An arginine, long, flexible and positively charged, stood beside a leucine and an isoleucine in a loop of the target, an outer membrane lipoprotein from Hyphomicrobiales. The binder designed against this protein was a helical minibinder of 67 residues.

The target sequence was: MRTVRLLAASAALATLAGCQMAGPGSGPVVRAPSGVEGDWVGTDGVAVSRFSNGAFETYARDTGNKLAQGSYTMRDSRTIDITLTSLIRQTTSSVACSMATPSQLNCTSSTGNQFVLVRRSGVS

The starting binder was: QPLTLDEFEARFGRRFMEYARRNGVSPEEARRLFRRIYRLYAASQEASEEFDFEDAKLYFRYLRAQQ

Structure prediction before any mutation:
Amino acid sequence: MRTVRLLAASAALATLAGCQMAGPGSGPVVRAPSGVEGDWVGTDGVAVSRFSNGAFETYARDTGNKLAQGSYTMRDSRTIDITLTSLIRQTTSSVACSMATPSQLNCTSSTGNQFVLVRRSGVS
Amino acid sequence: QPLTLDEFEARFGRRFMEYARRNGVSPEEARRLFRRIYRLYAASQEASEEFDFEDAKLYFRYLRAQQ
């Protein structure tokens, strides 16, 4: 009675090959956009800046009131040029931002004002 | 660089409370609006030396129109 126990070898062969072909690419589920699109907040958390489809908008976080609107372009993969108009003061200004990390922008306005935006984590 | 809250209050606080009072706003609501104006000012990326009381009145009117 020679009940061949081939089960171990056969099962290992089929599953390993399948996993290998999918395994290396299973990866970057945590791929946040490396670009600028999405919501960002100043370090005090008072306003939300939104980059979407070339549009730039700023909202008061507490009320949702729009504070400013404009547009942005990517000068290169890490440098963003923004033109915006304050809806309260009716002034138009320029801001240049550098992406220091995927979650941090270092920004300078045309008047020399410097500020930091951090990517908003966990929407509510 | 924006003013600190203390500097902002020292520069604008008295005039703002008077302005709010003349516009029928209670002192308690005026204080809440003033602090909210400060937060929006500080977040707006506008230079502190260029912000004046005419701007504070614009912020006051804007916030009241949103209510």

All structures and binding outcomes here were a model's in silico predictions, and none was measured. Each design was made from the best one so far, the incumbent, and judged against it.

The first design combined p.Ala43Glu in the binder's helix 2 with p.Glu46Gly in the following loop, and computed binding went down. One swap put a charge in place of a methyl group, and the other removed a charge and freed the backbone. Neither this design nor the starting binder could be placed reliably on the target, so no contact explained the decline.

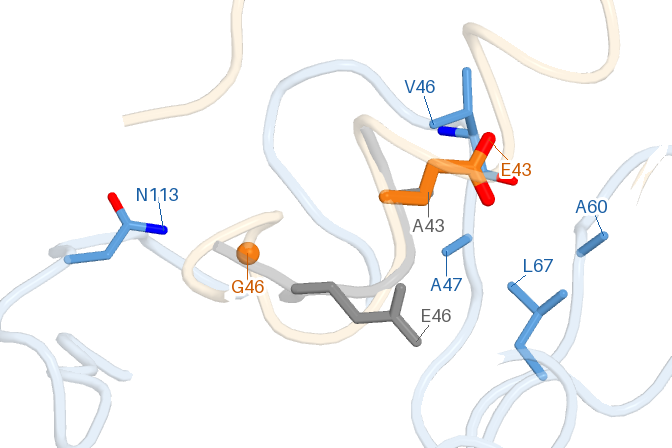
The swaps p.Ala43Glu and p.Glu46Gly, with the old binder laid onto the new pose, old side chains in gray, new in orange, and target residues including Val46, Leu67 and Asn113 in blue. Throughout, dashed lines are the polar contacts of just the one model drawn; some don't hold up in repeat predictions, and the text doesn't count them.

With p.Arg36Thr, computed binding stayed about level. A long cationic side chain in helix 2 became short and neutral, but the binder's position was uncertain with either. The starting binder remained the incumbent.

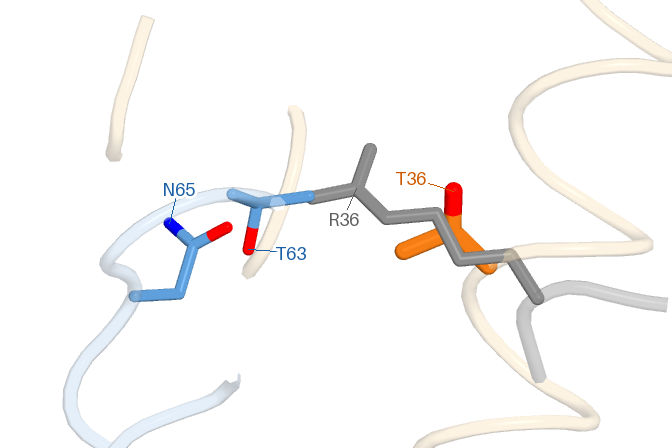
The swap p.Arg36Thr, with target Thr63 and Asn65.

Pairing p.Arg36His with p.Tyr59Ser gave a poorer predicted binder. Helix 2 lost a dependable positive charge and helix 3 lost an aromatic ring. Either could have mattered, and there was no trustworthy pose to help tell them apart.

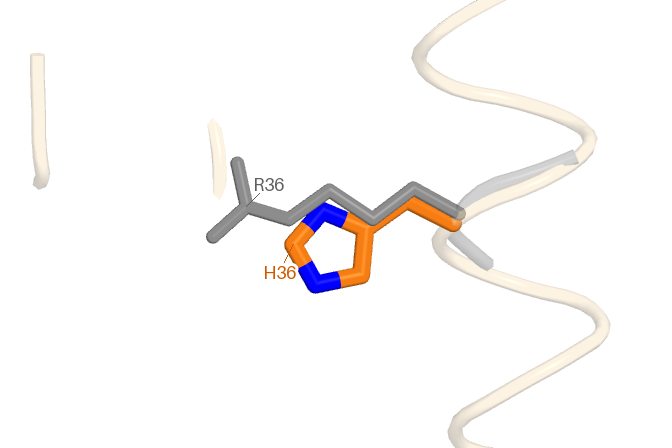
The swap p.Arg36His, with the old binder laid onto the new pose.

The swaps p.Glu50Asn and p.Tyr59Ile were together predicted to impair binding. They neutralized a loop acid and put a branched aliphatic side chain on helix 3, and the docking remained unresolved. Both designs that removed binder Tyr59 fared worse, but neither tested that removal alone.

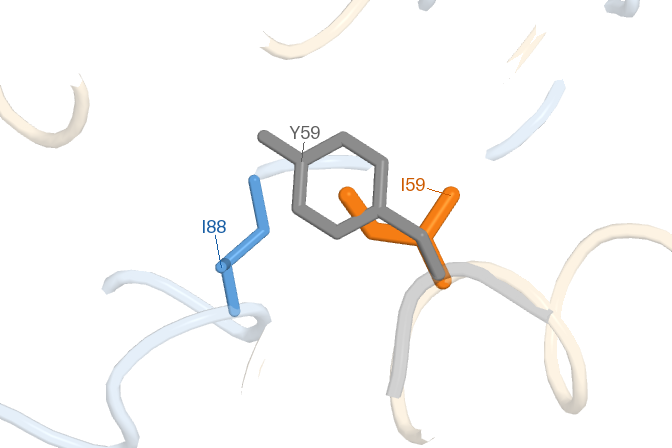
The swap p.Tyr59Ile near target Ile88, with the old binder superposed on the new pose.

Computed binding fell with p.Glu46Lys. Reversing this loop charge might have been electrostatically unfavorable, although without a settled pose before or after, the contacts could not say.

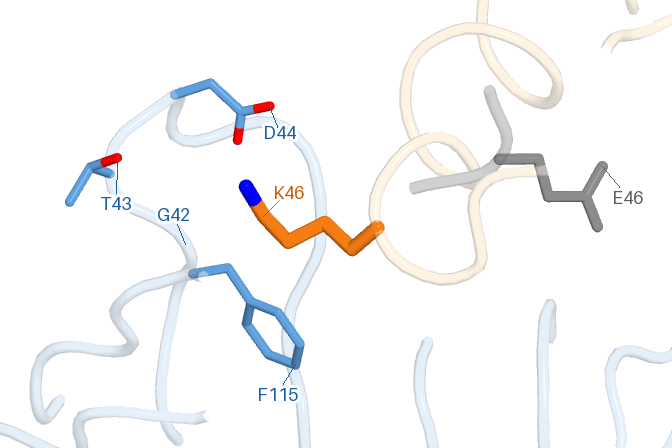
The swap p.Glu46Lys near target Asp44 and Phe115, with the old binder overlaid on the new pose.

The swap p.Gln66Asn sent computed binding up sharply. The binder now took a well-defined position, with its Asn66, near the end of helix 3, making a backbone hydrogen bond to target Asn65. Asparagine keeps glutamine's amide on a side chain shorter by one methylene, which may have suited the local geometry of the helix end. That bond hardly explained so large a gain, which more likely reflected the whole interface settling into place. This design became the incumbent, and Asn66 was carried forward.

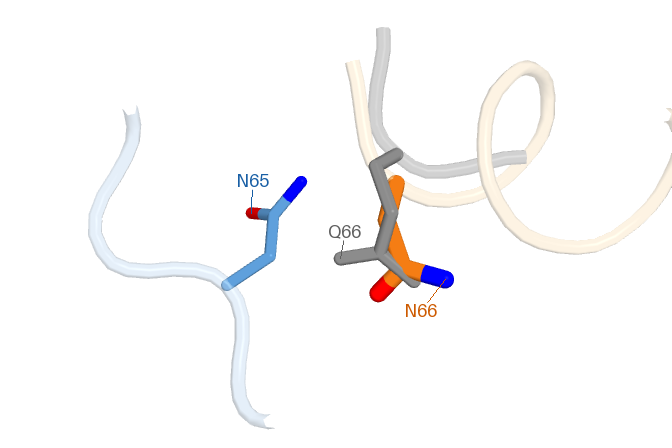
The swap p.Gln66Asn, with target Asn65.

The design carrying p.Glu50Tyr was a far poorer predicted binder. The binder's loop residue Glu50 had only grazed target Arg89, yet with tyrosine there the pose became unreliable. Opposite charges attract without close packing, so the acid may have contributed more than its slight contact suggested.

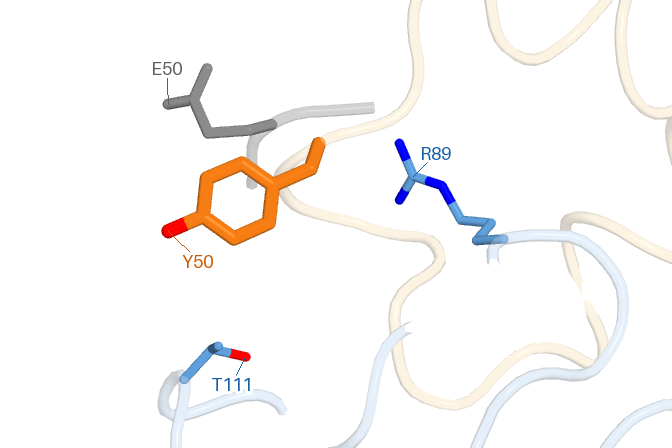
The swap p.Glu50Tyr, with target Arg89 and Thr111.

In helix 3, p.Asp55Leu was predicted to impair binding severely. Binder Asp55 had lain against target Arg89 and formed a salt bridge with it, whereas the leucine design had no dependable placement. Leucine branches much as aspartate does but carries no charge, which suggested that the ionic pairing was what this position supplied.

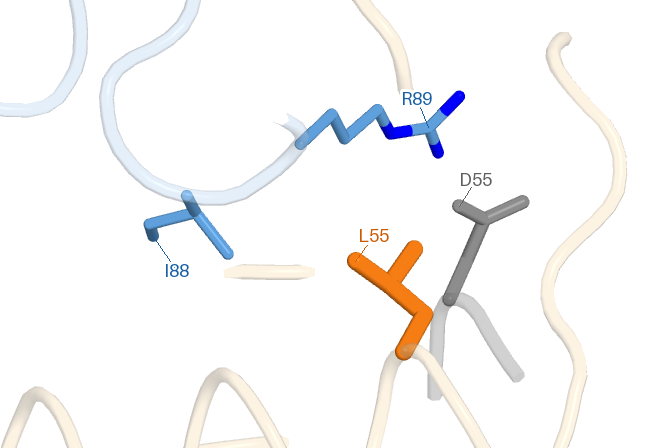
The swap p.Asp55Leu, with target Ile88 and Arg89.

At the binder's N terminus, p.Gln1Asn drove computed binding far down. Both the old and the new residue merely brushed target Asn113. Elsewhere, binder Gln45 lost a hydrogen bond to target Ser49, but these modest differences did not account for the size of the drop.

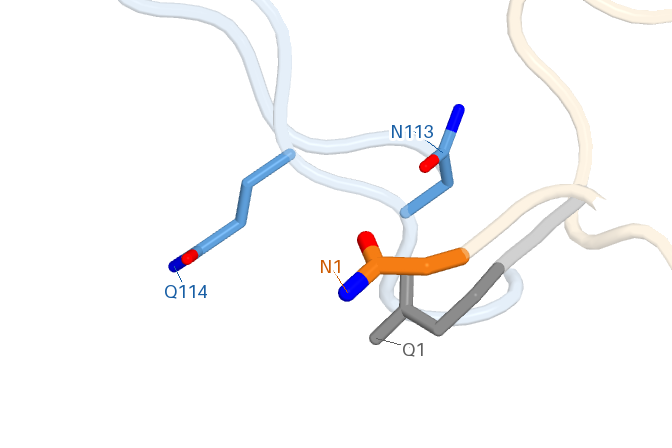
The swap p.Gln1Asn, with target Asn113 and Gln114.

Computed binding dropped steeply with p.Glu50Ser. Once more, a design whose Glu50 lightly touched target Arg89 gave way to one that could not be placed with confidence. Since small serine and large tyrosine both fared badly, crowding was an unlikely common cause. Loss of the negative charge near the arginine fitted both results.

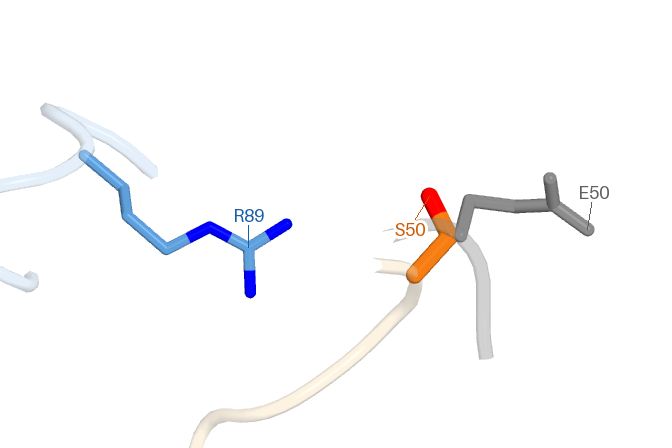
The swap p.Glu50Ser, with target Arg89.

The swap p.Arg39Ala, in helix 2, made a poorer predicted binder. Arginine and alanine each rested against target Val46, while binder Gln45 gained a backbone hydrogen bond to target Asn113 and lost its bond to target Ser49. The methylenes of an arginine can cover more of a valine than a lone methyl can, so thinner packing was a plausible cause, though the contact itself survived.

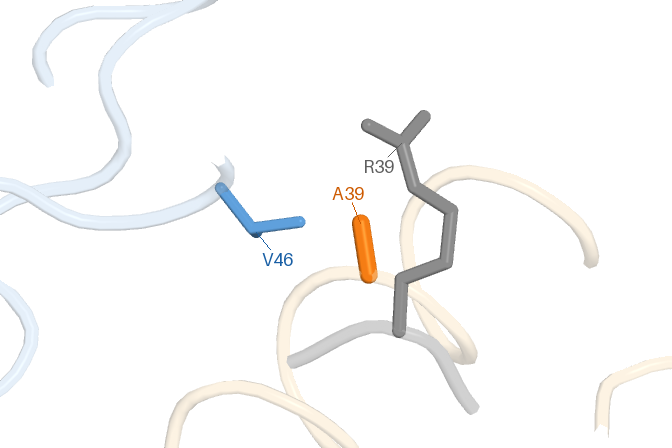
The swap p.Arg39Ala, with target Val46.

One helical turn along, p.Ala43Leu was predicted to weaken binding greatly. Binder Ala43 had also nestled against target Val46, and with leucine the pose was no longer credible. A larger hydrophobic residue can look attractive opposite a valine, but it helps only if there is room. Here the helix probably lay too close to the target to admit one.

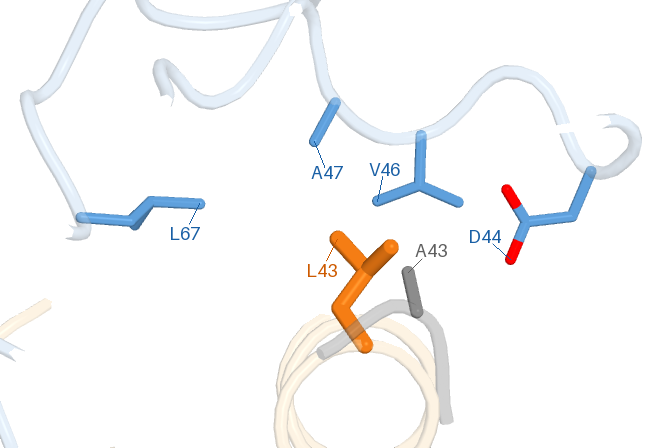
The swap p.Ala43Leu, with target Asp44, Val46, Ala47 and Leu67.

Tried by itself, p.Ala43Glu gave a much poorer predicted binder. The close fit of alanine against target Val46 again gave way to an uncertain placement. Glutamate brought a charge toward a nonpolar contact, which may have added to the cost, but excess size was the simplest explanation shared with leucine.

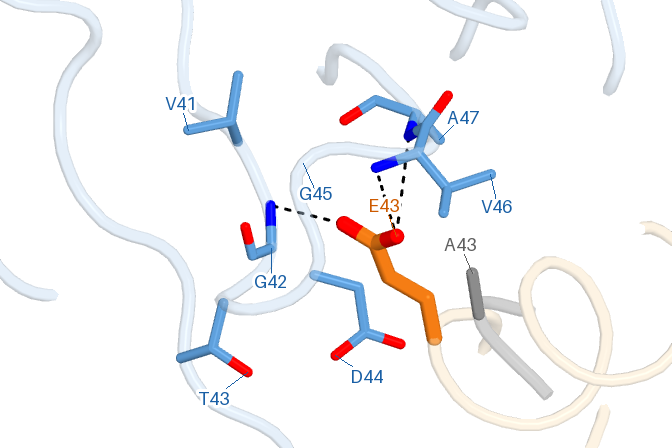
The swap p.Ala43Glu, with the target stretch from Val41 to Ala47.

In helix 3, p.Tyr62Phe was predicted to improve binding. Binder Tyr62 had hydrogen-bonded to the backbone of target Lys66 and leaned on target Ile88. Phenylalanine gave up that bond, kept Ile88, and also met target Asn65 and Leu67. Meanwhile, binder Gln45 picked up target Val95 and lost its bond to target Ser49. A hydroxyl must shed water to enter an interface, so its hydrogen bond is not always a net gain, and the plain ring apparently sat better against the leucine and isoleucine. Phe62 joined Asn66 in the incumbent.

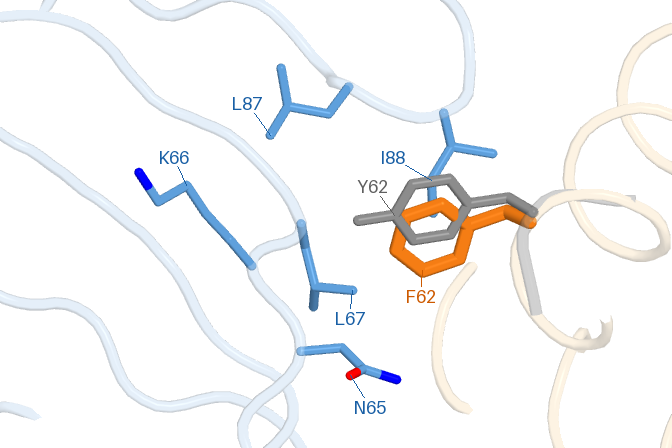
The swap p.Tyr62Phe, with target Asn65, Lys66, Leu67 and Ile88.

Two loop swaps, p.Gln45Pro and p.Glu49Asp, came together, and computed binding went up. Binder Gln45 had contacted target Leu84, Val95 and Phe115, with a backbone hydrogen bond to target Ser109. Proline kept all of these except Val95 and added a backbone bond to target Asn113. Binder position 49 had no lasting contact with either acid in place.

The changes spread to other residues. The backbones of binder Glu46 and Ala47 gained bonds to target Thr111, and binder Pro2 settled against target Asn113. In exchange, Glu46 lost a hydrogen bond to target Thr91, and binder Phe62 lost touch with target Asn65. Proline restricts the backbone and offers a nonpolar ring, so it may have held the loop in a shape suited to this patch, but neither swap was tested alone. Both passed into the new incumbent.

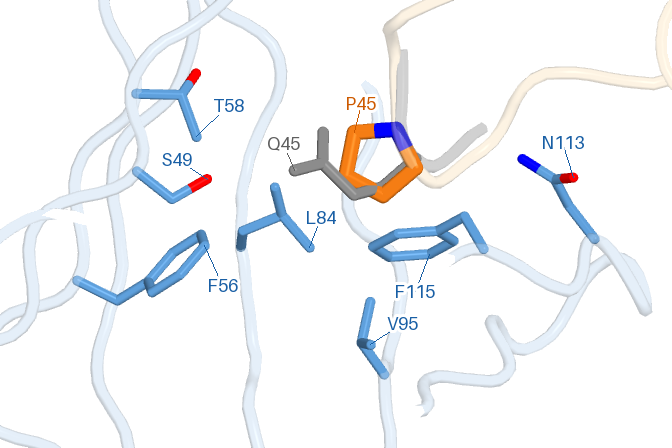
The swap p.Gln45Pro, with target residues including Leu84, Val95, Asn113 and Phe115.

With p.Phe62Gln, computed binding fell a long way. Glutamine still reached target Ile88 but lacked the ring's contact with target Leu67. The salt bridges from binder Arg36 to target Asp62 and from binder Glu46 to target Arg89 also disappeared, as did the contact of binder Pro2 with target Asn113. A flexible amide seemed a poor match for this nonpolar surface, and the scattered losses suggested that the ring had helped seat the whole binder.

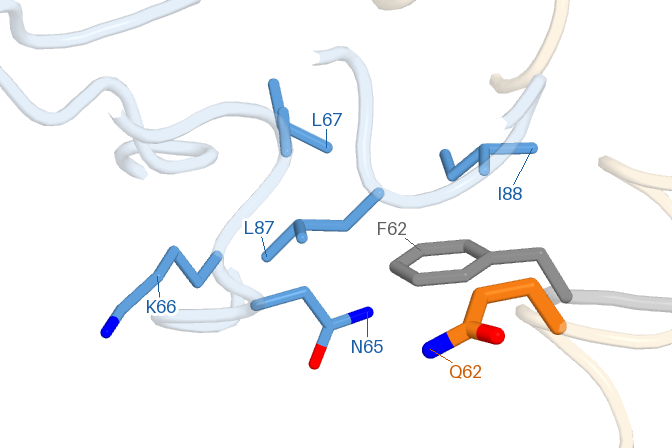
The swap p.Phe62Gln, with target residues including Leu67 and Ile88.

The reversion p.Phe62Tyr was predicted to impair binding. Tyrosine regained its bond to the backbone of target Lys66 and stayed against Ile88, but let go of Leu67. Binder Pro45 shifted from target Leu84 to Val95, and binder Glu46 lost its backbone bond to target Thr111. Phenylalanine had thus outranked tyrosine in two backgrounds, and tyrosine cost less than glutamine, consistent with a preference for a ring without a polar tip.

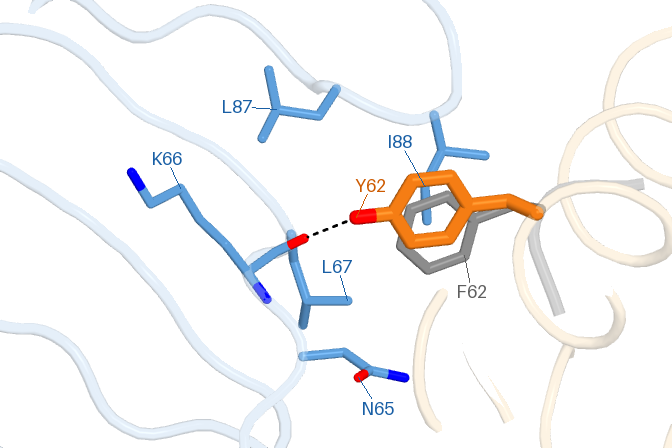
The swap p.Phe62Tyr, with target residues including Lys66, Leu67 and Ile88.

In helix 2, p.Arg36Leu lowered computed binding. Binder Arg36 had formed a salt bridge with target Asp62 and a hydrogen bond with target Thr63, whereas leucine only skimmed target Val46. Binder Leu40 took over from Ala43 against that valine, and binder Pro45 and Glu46 gained packing with target Val95 and Arg89, respectively. However, the backbone bonds from binder Ser44 to target Asn113 and from Glu46 to target Thr111 were lost. The new packing apparently did not repay the missing polar contacts. Threonine had made little difference here earlier, perhaps because that binder had no settled pose in which to use an arginine.

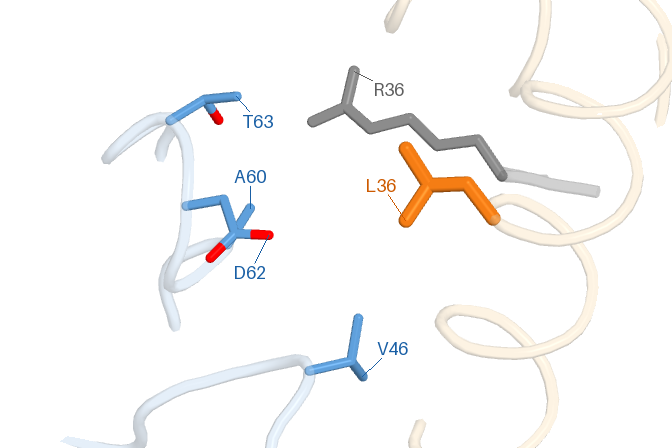
The swap p.Arg36Leu, with target Val46, Ala60, Asp62 and Thr63.

The best design overall carried p.Gln45Pro, p.Glu49Asp, p.Tyr62Phe and p.Gln66Asn. It was a far better predicted binder than the start, with a confidently modelled interface.

Its sequence was: QPLTLDEFEARFGRRFMEYARRNGVSPEEARRLFRRIYRLYAASPEASDEFDFEDAKLYFRFLRANQ

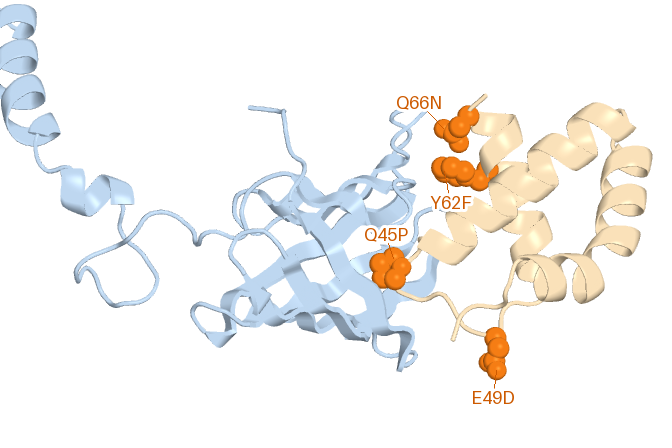
The final complex, with the target in pale blue, the binder in pale orange, and side chains that differed from the start as orange spheres.

Against this target, the predictions favored close nonpolar packing supported by matched charges. On binder helix 3, that meant phenylalanine at 62 against target Leu67 and Ile88, and asparagine at 66 beside target Asn65. Binder Tyr59 covered target Ile88 and Arg89, though its contribution was never isolated. Around Arg89, the favored binder residues were acids, with Asp55 and Glu46 forming salt bridges and Glu50 nearby. On helix 2, they were arginine at 36 for target Asp62 and Thr63, and a long arginine at 39 and a small alanine at 43 for target Val46, while the untested Leu40 met target Leu67. The binder loop from 44 to 47 offered its backbone to target Ser109, Thr111 and Asn113, with Pro45, introduced alongside Asp49, lying against target Leu84 and Phe115.

The predictions disfavored removing the binder's acids at 50 and 55, enlarging Ala43, trimming Arg39, trading Arg36 for leucine, or putting a polar group at 62. They also disfavored shortening Gln1 to asparagine, for reasons the contacts left unexplained.